The starting design was an antibody Fv, modelled against a sulfite reductase (possibly a single domain of it) from unclassified Desulfobacterales.

Target sequence: MPTVEYEGKTFTVDEDGFIDNFENWSPEWVRYVKTVEGIEELNDEHHKCVDFLQEYYKKNGIAPMVRVFSKVTGYKLKHIYELFPSGPGKGACKMAGLPKPTGCV

Starting design: VH: EVQLQQSGAELVRPGALVKLSCKASGFNLKSIIMHWVKQRPEQGLEWIGWIYSLPYLTIYDPRFRGKASITADTSSNTAYLQLSSLTSEDAAVYYCATDIETGTDALEYWGQGTTLTVSA VL: DIQMTQSPSSLFASLGGKVTITCKASQDVYLLVAWFQHKPGKGPRLLIHYASTKRPGIPSRFSGSGSGRDYSFSISNLEPEDIATYYCLQVSDGDTFGGGTKLEIK

The two are predicted to dock like this:
């Protein structure tokens, strides 16, 4: 299993760079993914997305479908791509510490 | 195997109401979006809307608000499209479609279509 | 509301040839474009999503490209089974199909 060290924390990741266990998520993980995504500053909209994804996952045990993510947050899919360059799966779900969504591009 | 089985052809009168069905197998509709699409020969494909059950959400293209009502019964794994106040413009083939993968933005699986004919 | 202008509306081509179909969006759609094949009596078939990513089992002679507002879909080495109507779909803001392109092969 590959590992990532960032700001004194070690994370085990899968071959696509997703954290292997949601329970190992921490603020350091968020900042690591921010740098990988090339995001200059995280804003309230980024945090809203991450919070929604985590709450949904805690409640339902799965990541939401992309269109549900868009509808519930009120962000159109194009805006989610503006916030997370790798998109709702490889960007937002990864930052939130969720497992890789199926069919992720 | 994922399959979407749609109800049979309908012949209805103007002003009537019809309810079309789409039974899913190979996945659980409870956690998967179902889309409805209209196809008229001269107009091509038109997206109508989608339904989701976790939580319950319906979304419609504005052109179909007041015309279409999308529902689902997760206990029978079936989605429905209801069309009201039928006119000749509603005569079309109607498809249900879905994508069972949460990380994609595509419509991979389609039903066979239901032909709706509206005759005076 | 994003409009998709698909061109041409119909095409005639020869077996073994190549055709290219375009879709122009009314605004940037950020590669969120899919391409479908539709034959009478069947539901549409997804060929390509995210502008250029082929779905499993789709022959290599199908391809897609583009960015911003301008997207293209091509079929090389045309075969008789490619006779169909082709559609683009944007999913960036709502869902909008292009007007379709009817392909006939002689």
């Amino acid at each position: 299993m590959p590992t990532v060290e960032y700001e004194g924390k070690t994370f085990t990741v899968d071959e696509d760079g997703f954290i292997d266990n949601f329970e190992n998520w921490s603020p350091e993980w968020v900042r690591y993914v921010k740098t990988v995504e090339g995001i200059e500053e995280l804003n309230d909209e980024h945090h809203k997305c991450v919070d929604f994804l985590q709450e949904y996952y805690k409640k339902n045990g799965i990541a939401p479908m992309v269109r549900v993510f868009s509808k519930v947050t009120g962000y159109k899919l194009k805006h989610i791509y503006e916030l997370f360059p790798s998109g709702p799966g490889k960007g937002a779900c990864k930052m939130a510490g969720l497992p890789k969504p199926t069919g992720c591009v | 195997e994922v399959q979407l089985q749609q109800s049979g052809a309908e012949l209805v009168r103007p002003g009537a109401l019809v309810k079309l069905s789409c039974k899913a197998s190979g996945f659980n509709l409870k956690s998967i979006i179902m889309h409805w699409v209209k196809q008229r020969p001269e107009q091509g494909l038109e997206w109508i809307g989608w339904i989701y059950s976790l939580p319950y959400l319906t979304i419609y293209d504005p052109r179909f608000r007041g015309k279409a009502s999308i529902t689902a019964d997760t206990s029978s794994n079936t989605a429905y499209l209801q069309l009201s106040s039928l006119t000749s413009e509603d005569a079309a083939v109607y498809y249900c479609a879905t994508d069972i993968e949460t990380g994609t933005d595509a419509l991979e699986y389609w039903g066979q279509g239901t032909t709706l004919t509206v005759s005076a | 509301d994003i409009q998709m202008t698909q061109s041409p509306s119909s095409l005639f081509a020869s077996l073994g040839g190549k055709v290219t179909i375009t879709c122009k969006a009314s605004q940037d759609v950020y590669l969120l474009v899919a391409w479908f094949q539709h034959k009478p009596g069947k539901g549409p078939r997804l060929l390509i999503h995210y502008a250029s990513t082929k779905r499993p089992g789709i022959p290599s002679r199908f391809s897609g490209s583009g960015s911003g507002r301008d997207y293209s879909f091509s079929i090389s080495n045309l075969e008789p089974e490619d006779i169909a109507t082709y559609y683009c779909l944007q999913v960036s803001d709502g869902d909008t199909f292009g007007g379709g392109t009817k392909l006939e092969i002689k």

H: and L: mark the binder's heavy and light chains, and unprefixed residues belong to the target. Numbering runs sequentially along each chain. All structures and binding effects here were predicted by computer, not measured in a laboratory.

The heavy chain lay across Met65 and the helix bearing Arg67, Val68 and Lys71. Its CDR-H2 hydrogen-bonded to Tyr56, while CDR-H3 paired backbone to backbone with Val66 and with Thr102 in the target's tail. The light chain covered Leu77, Lys78 and Tyr81, and CDR-L3 formed salt bridges to Lys76 and Arg67. Each mutant was compared with its parent, the best design up to that point.

The first mutant, H:Leu54→Tyr with L:Ser92→Glu, was predicted to bind far worse than the parent. H:Leu54 in CDR-H2 had rested on Asn60 and hydrogen-bonded to Tyr56 through its backbone, whereas L:Ser92 in CDR-L3 only grazed Lys76, Leu77 and Lys78. The mutant could not be placed reliably, so its contacts were unknown.

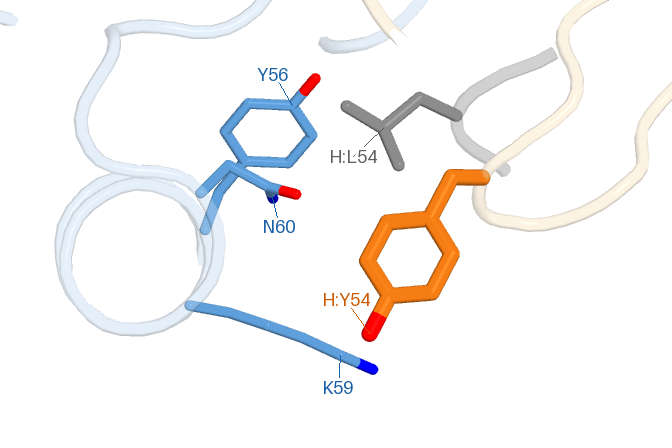
H:Leu54→Tyr beside Tyr56, Lys59 and Asn60, with the old side chain gray, the new one orange and target residues blue. Dashes in these pictures mark polar contacts in a single prediction; the discussion ignores those that don't recur across predictions.

With H:Pro55→Arg and L:His49→Tyr, computed affinity was much lower, and the binding position was again uncertain. The CDR-H2 proline had only brushed Tyr56, and the framework histidine Val105, so lost contacts explained little. Arginine may have been unwelcome on a target face already rich in positive charge.

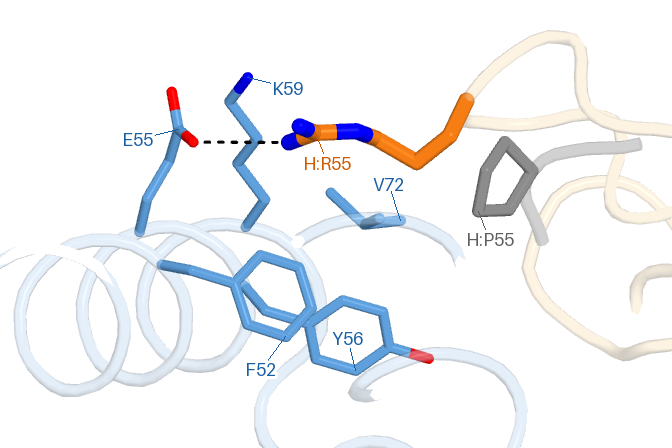
H:Pro55→Arg near Phe52, Glu55, Tyr56 and Lys59.

Next came H:Trp50→Tyr and H:Thr102→Phe, which worsened predicted binding and left no dependable model of the complex. The CDR-H2 tryptophan had lain against Arg67 and Lys71, and the CDR-H3 threonine had touched Met65 and hydrogen-bonded to Val66 and Thr102. A smaller ring might cover those long basic side chains less well, and phenylalanine might disturb the backbone pairing.

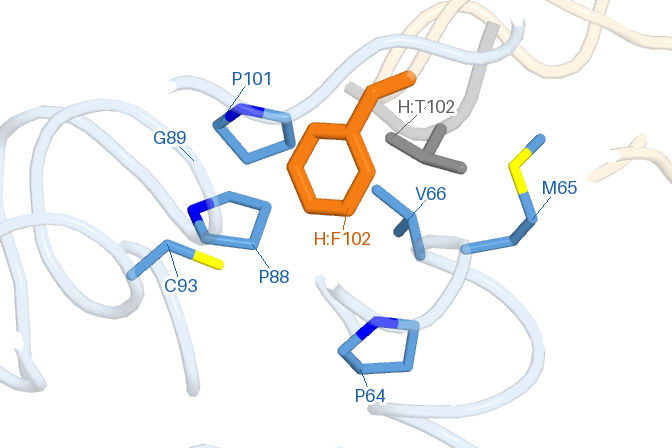
H:Thr102→Phe among Met65, Val66, Pro88 and Pro101.

For H:Ile100→Leu with L:Asp95→Trp, modelled affinity was lower than the parent's. The CDR-H3 isoleucine had scarcely met Thr102, but the CDR-L3 aspartate had formed a salt bridge with Arg67. Although the mutant's placement was unresolved, tryptophan could not supply that charge, making it the likelier cause.

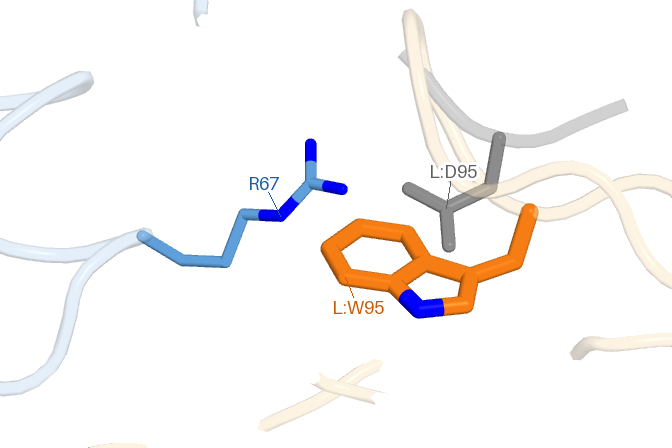
L:Asp95→Trp beside Arg67.

When H:Tyr52→Lys was combined with H:Gly103→Leu, expected affinity fell sharply and no credible arrangement emerged. The CDR-H2 tyrosine had hydrogen-bonded to Tyr56 and covered Met65 and Val68, a greasy patch that lysine would presumably suit poorly. Leucine may also have upset the CDR-H3 glycine's backbone bond to Thr102.

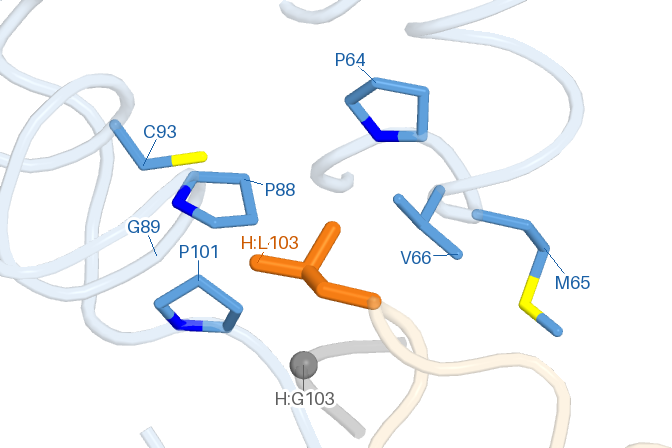
H:Gly103→Leu among Val66, Pro88, Gly89 and Pro101.

According to the prediction, H:Leu54→Tyr with L:Asp95→Tyr bound far worse, again without a trustworthy orientation. The mutations replaced the leucine against Asn60 and removed the charge facing Arg67. Each position had now suffered twice with an aromatic replacement, though never in isolation.

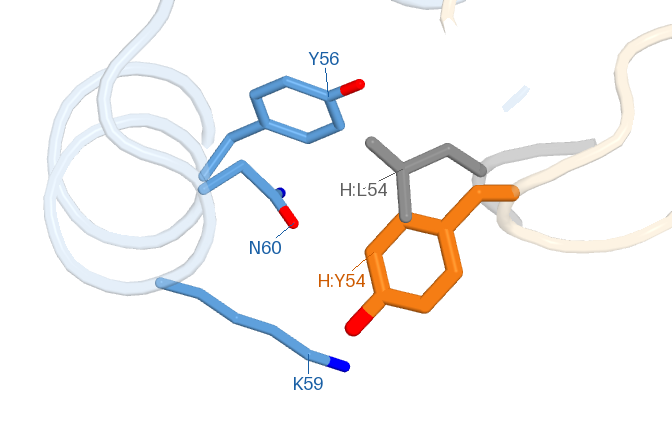
H:Leu54→Tyr, laid onto the earlier design's pose, beside Tyr56, Lys59 and Asn60.

The mutant carrying H:Glu101→Asn and L:Ser92→Glu seemed, by computation, to bind about as well as the parent. In CDR-H3, asparagine lay on Thr102 and Gly103 just as glutamate had, suggesting that charge mattered little there. L:Glu92 stayed marginal, near Lys76 and Lys78, and H:Ile32 left Met65. Tolerance of L:Glu92 here pointed to H:Tyr54 as the first mutant's problem. The parent was retained.

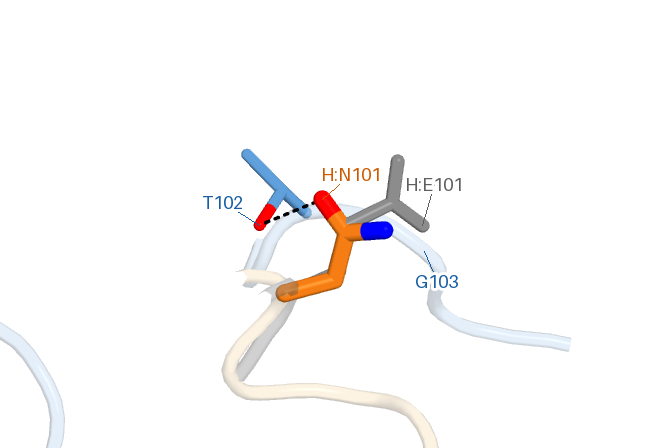
H:Glu101→Asn beside Thr102 and Gly103.

Pairing H:Gly103→Ser with L:Asp93→Phe greatly weakened predicted binding, and the complex could not be modelled with confidence. The glycine had paired with the Thr102 backbone, and the CDR-L3 aspartate had formed a salt bridge with Lys76. Losing that charge was a plausible cause, though serine may have contributed.

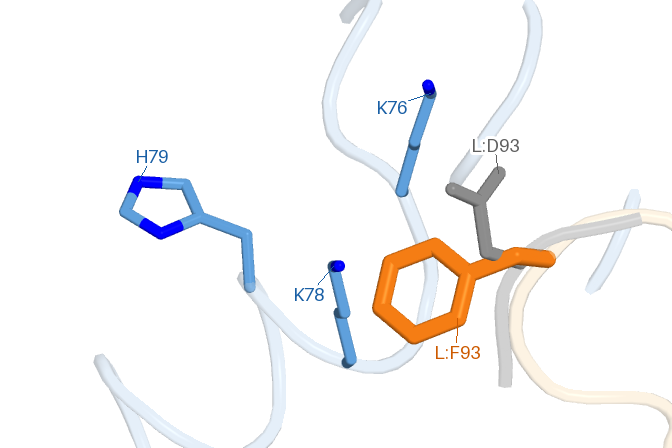
L:Asp93→Phe, laid onto the earlier design's pose, near Lys76, Lys78 and His79.

For H:Thr104→Arg with L:Ser92→Phe, computed affinity was lower. The CDR-H3 arginine, like the threonine, only skimmed Thr102 and Gly103. Phenylalanine reached Leu77 and H:Pro55 met Val72, but L:Leu32 lost Leu77, H:Ile32 lost Met65 and H:His35 lost Arg67. The new packing apparently came at the expense of the old.

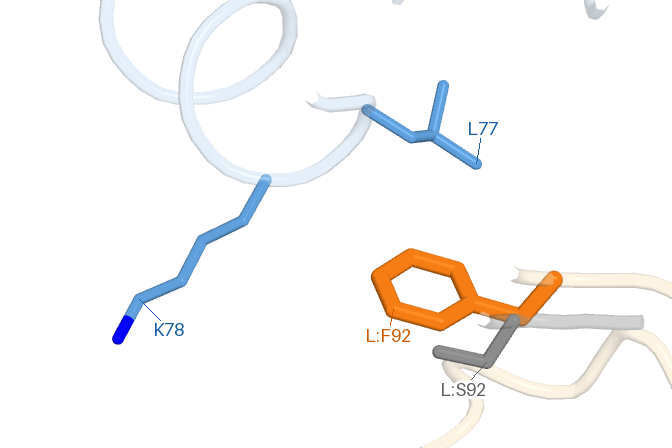
L:Ser92→Phe beside Leu77 and Lys78, with the old binder laid onto the new pose.

With H:Gly103→Asn and H:Asp105→Gln, both in CDR-H3, predicted affinity rose. Asparagine kept the backbone bond to Thr102, settled against Val66 and Cys104, and hydrogen-bonded to the Gly89 backbone. Glutamine lay on Val66 and Leu77, where aspartate had barely reached Arg67 and Leu77. H:Thr102 also gained a hydrogen bond to Thr102. Both longer side chains seemed to fill unused space while remaining polar, and this mutant became the parent.

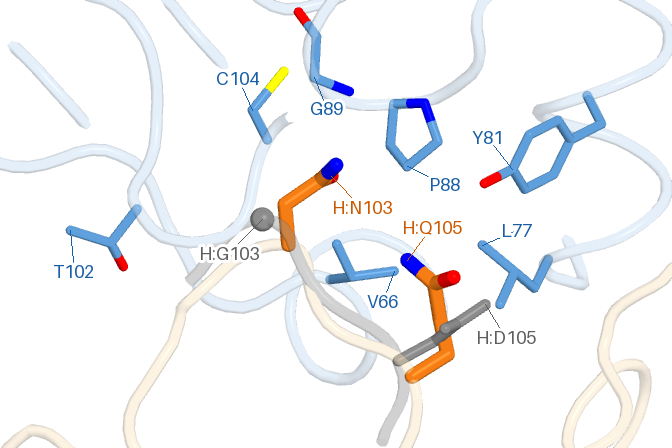
H:Gly103→Asn and H:Asp105→Gln among Val66, Leu77, Gly89, Thr102 and Cys104.

The next mutant, L:Tyr30→Phe with L:Asp95→Glu, was predicted to bind worse than its parent. Glutamate preserved the salt bridge to Arg67, and H:Gln105 gained a hydrogen bond to Tyr81. In CDR-L1, however, phenylalanine only grazed Glu82 and Lys78, on which tyrosine had rested. The hydroxyl may have helped seat the ring on this charged surface.

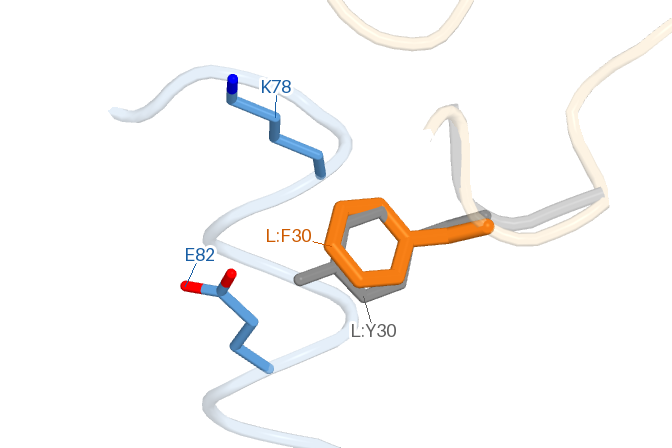
L:Tyr30→Phe beside Lys78 and Glu82.

With H:Ser31→Arg and L:Gly94→Asp, modelled affinity was higher. The CDR-H1 arginine, like the serine, hardly touched Ile62 and Met65. In CDR-L3, aspartate formed a salt bridge with Lys71 where glycine had made no lasting contact, which was the likelier source of the gain. L:Tyr50 picked up Val105, while H:Ile33 lost Val68 and H:Asn103 lost its bond to Gly89. Both mutations were carried forward.

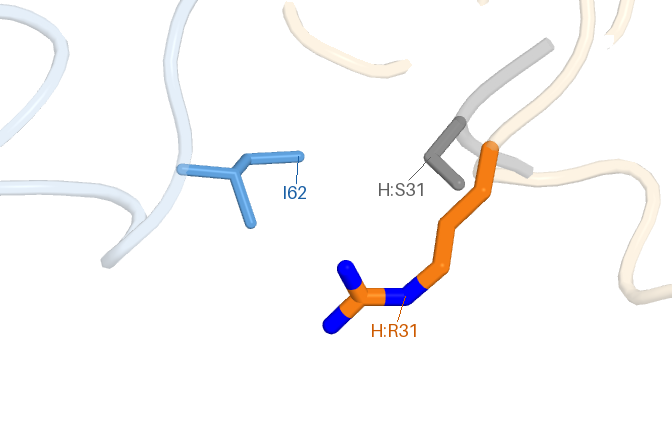
H:Ser31→Arg beside Ile62.

Then came H:Pro55→Tyr and H:Gln105→Glu, which improved predicted binding. Proline had rested only on Val72, whereas tyrosine spread over Phe52, Tyr56 and Val72, a hydrophobic patch well suited to a ring. Glutamate kept glutamine's contact with Val66 and added Met65, a hydrogen bond to the Val66 backbone and a salt bridge to Arg67. H:Leu54 gave up its bond to Tyr56 and met Lys59, L:Tyr30 reached Leu77, and H:Ile33 and H:Tyr52 left Met65. Either mutation could have driven the gain, and this mutant became the parent.

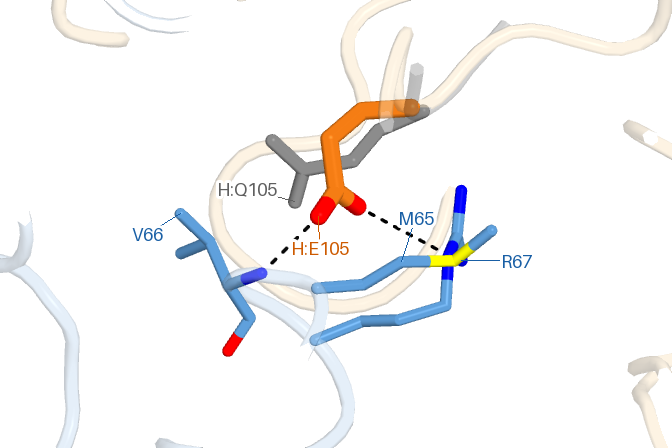
H:Gln105→Glu beside Met65, Val66 and Arg67, with the old binder laid onto the new pose.

For H:Ile33→Tyr with L:Leu32→Ile, expected affinity was lower. The CDR-H1 tyrosine covered Met65 and Val68 instead of Arg67, and the CDR-L1 isoleucine firmed up a faint contact with Val66. H:His35 gained a hydrogen bond to Arg67 and H:Leu57 met Lys71, but H:Glu105 lost its salt bridge and L:Tyr30 lost Lys78. Disturbing the charge pairing at Arg67 perhaps outweighed the added contacts.

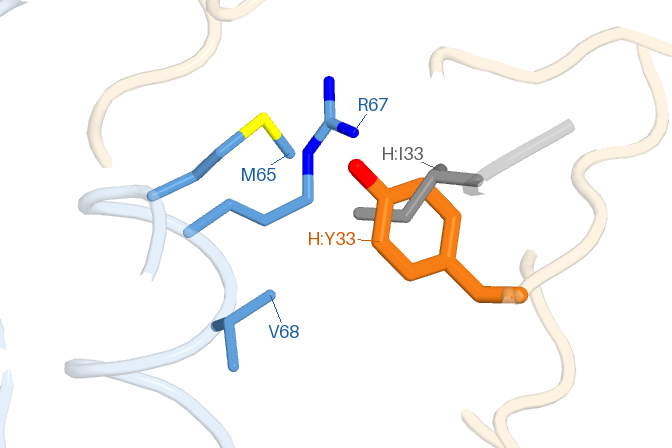
H:Ile33→Tyr beside Met65, Arg67 and Val68.

When H:Asn103→Val joined L:Tyr30→Trp, computed affinity dropped steeply. Valine lay against Pro101, Thr102 and Gly103 but lacked asparagine's hydrogen bond to the Thr102 backbone. Tryptophan covered Leu77, Lys78 and Tyr81 as tyrosine had, and H:Leu54 left Lys59. The missing bond may have mattered, but the contacts did not fully explain so large a loss.

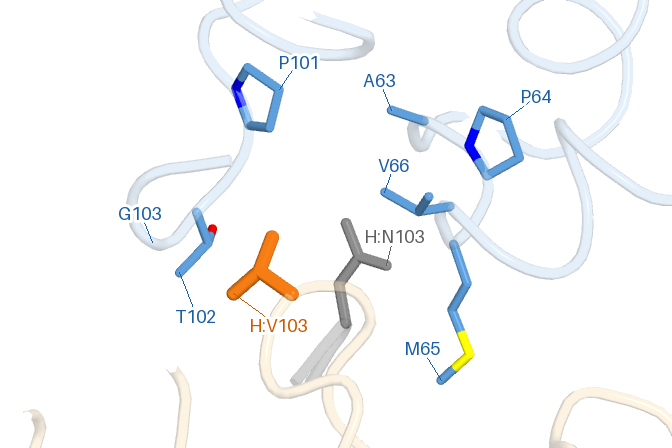
H:Asn103→Val among Val66, Pro101, Thr102 and Gly103.

The mutant with H:Asn103→Met and L:Ser92→Ile was predicted to bind worse than the parent. Methionine made a backbone bond to Thr102 and reached Val66, Pro88, Gly89, Cys93 and Pro101, while isoleucine settled on Leu77, which serine had only brushed. H:Asp99 gained a salt bridge to Arg67, among other additions, but H:Glu105 lost its packing on Val66 and L:Asp93 its packing on Lys76. The richer contacts did not account for the decline.

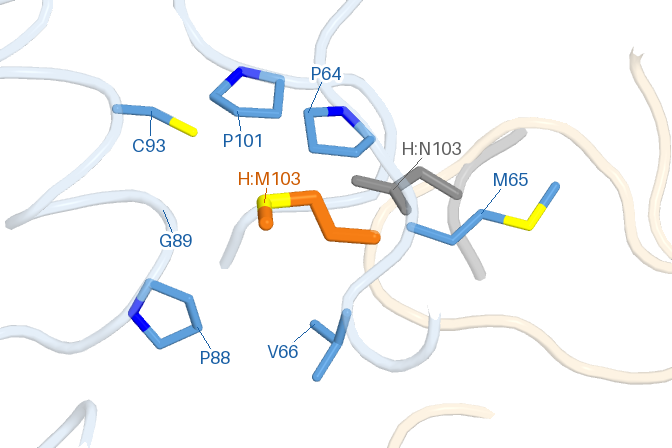
H:Asn103→Met among Val66, Pro88, Cys93 and Pro101, with the old binder laid onto the new pose.

The best design overall carried H:Ser31→Arg, H:Pro55→Tyr, H:Gly103→Asn, H:Asp105→Glu (by way of glutamine) and L:Gly94→Asp. It was predicted to bind far better than the start, with a confidently modelled interface in which H:Arg31 also hydrogen-bonded to Asn60.

Final design: VH: EVQLQQSGAELVRPGALVKLSCKASGFNLKRIIMHWVKQRPEQGLEWIGWIYSLYYLTIYDPRFRGKASITADTSSNTAYLQLSSLTSEDAAVYYCATDIETNTEALEYWGQGTTLTVSA VL: DIQMTQSPSSLFASLGGKVTITCKASQDVYLLVAWFQHKPGKGPRLLIHYASTKRPGIPSRFSGSGSGRDYSFSISNLEPEDIATYYCLQVSDDDTFGGGTKLEIK

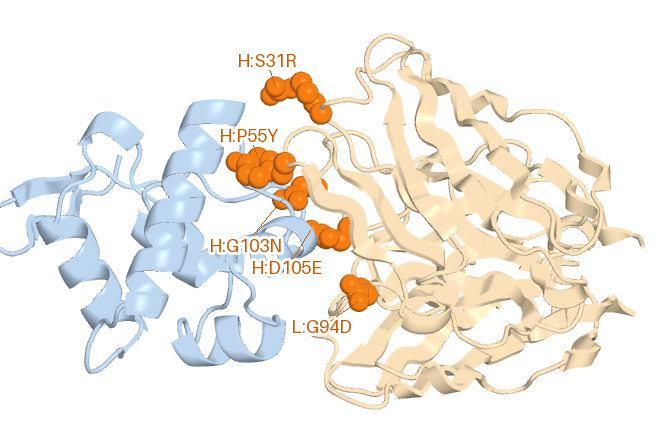
The whole final complex, with the target pale blue, the binder pale orange and side chains that differ from the start as orange spheres.

Because mutations came in pairs, the lessons for individual positions remain inferences. The predictions favored acidic side chains facing the target's basic ones: L:Asp93 at Lys76, L:Asp94 at Lys71, and L:Asp95 and H:Glu105 at Arg67. They favored aromatic rings on the helices, with H:Trp50 on Arg67 and Lys71, H:Tyr52 on Tyr56 and Val68, H:Tyr55 on Phe52, Tyr56 and Val72, and L:Tyr30 on Leu77, Lys78 and Tyr81. Beside the Thr102 backbone, they preferred the compact, polar H:Asn103.

They disfavored mutants that traded the CDR-L3 aspartates for aromatics, put positive charge at H:52 or H:55, enlarged H:Ile33 or H:Leu54 to tyrosine, or placed hydrophobic side chains at H:103 or L:92. Extra contact alone was a poor guide, and the predicted gains came from adding matched charges and well-fitted side chains while the existing salt bridges stayed intact.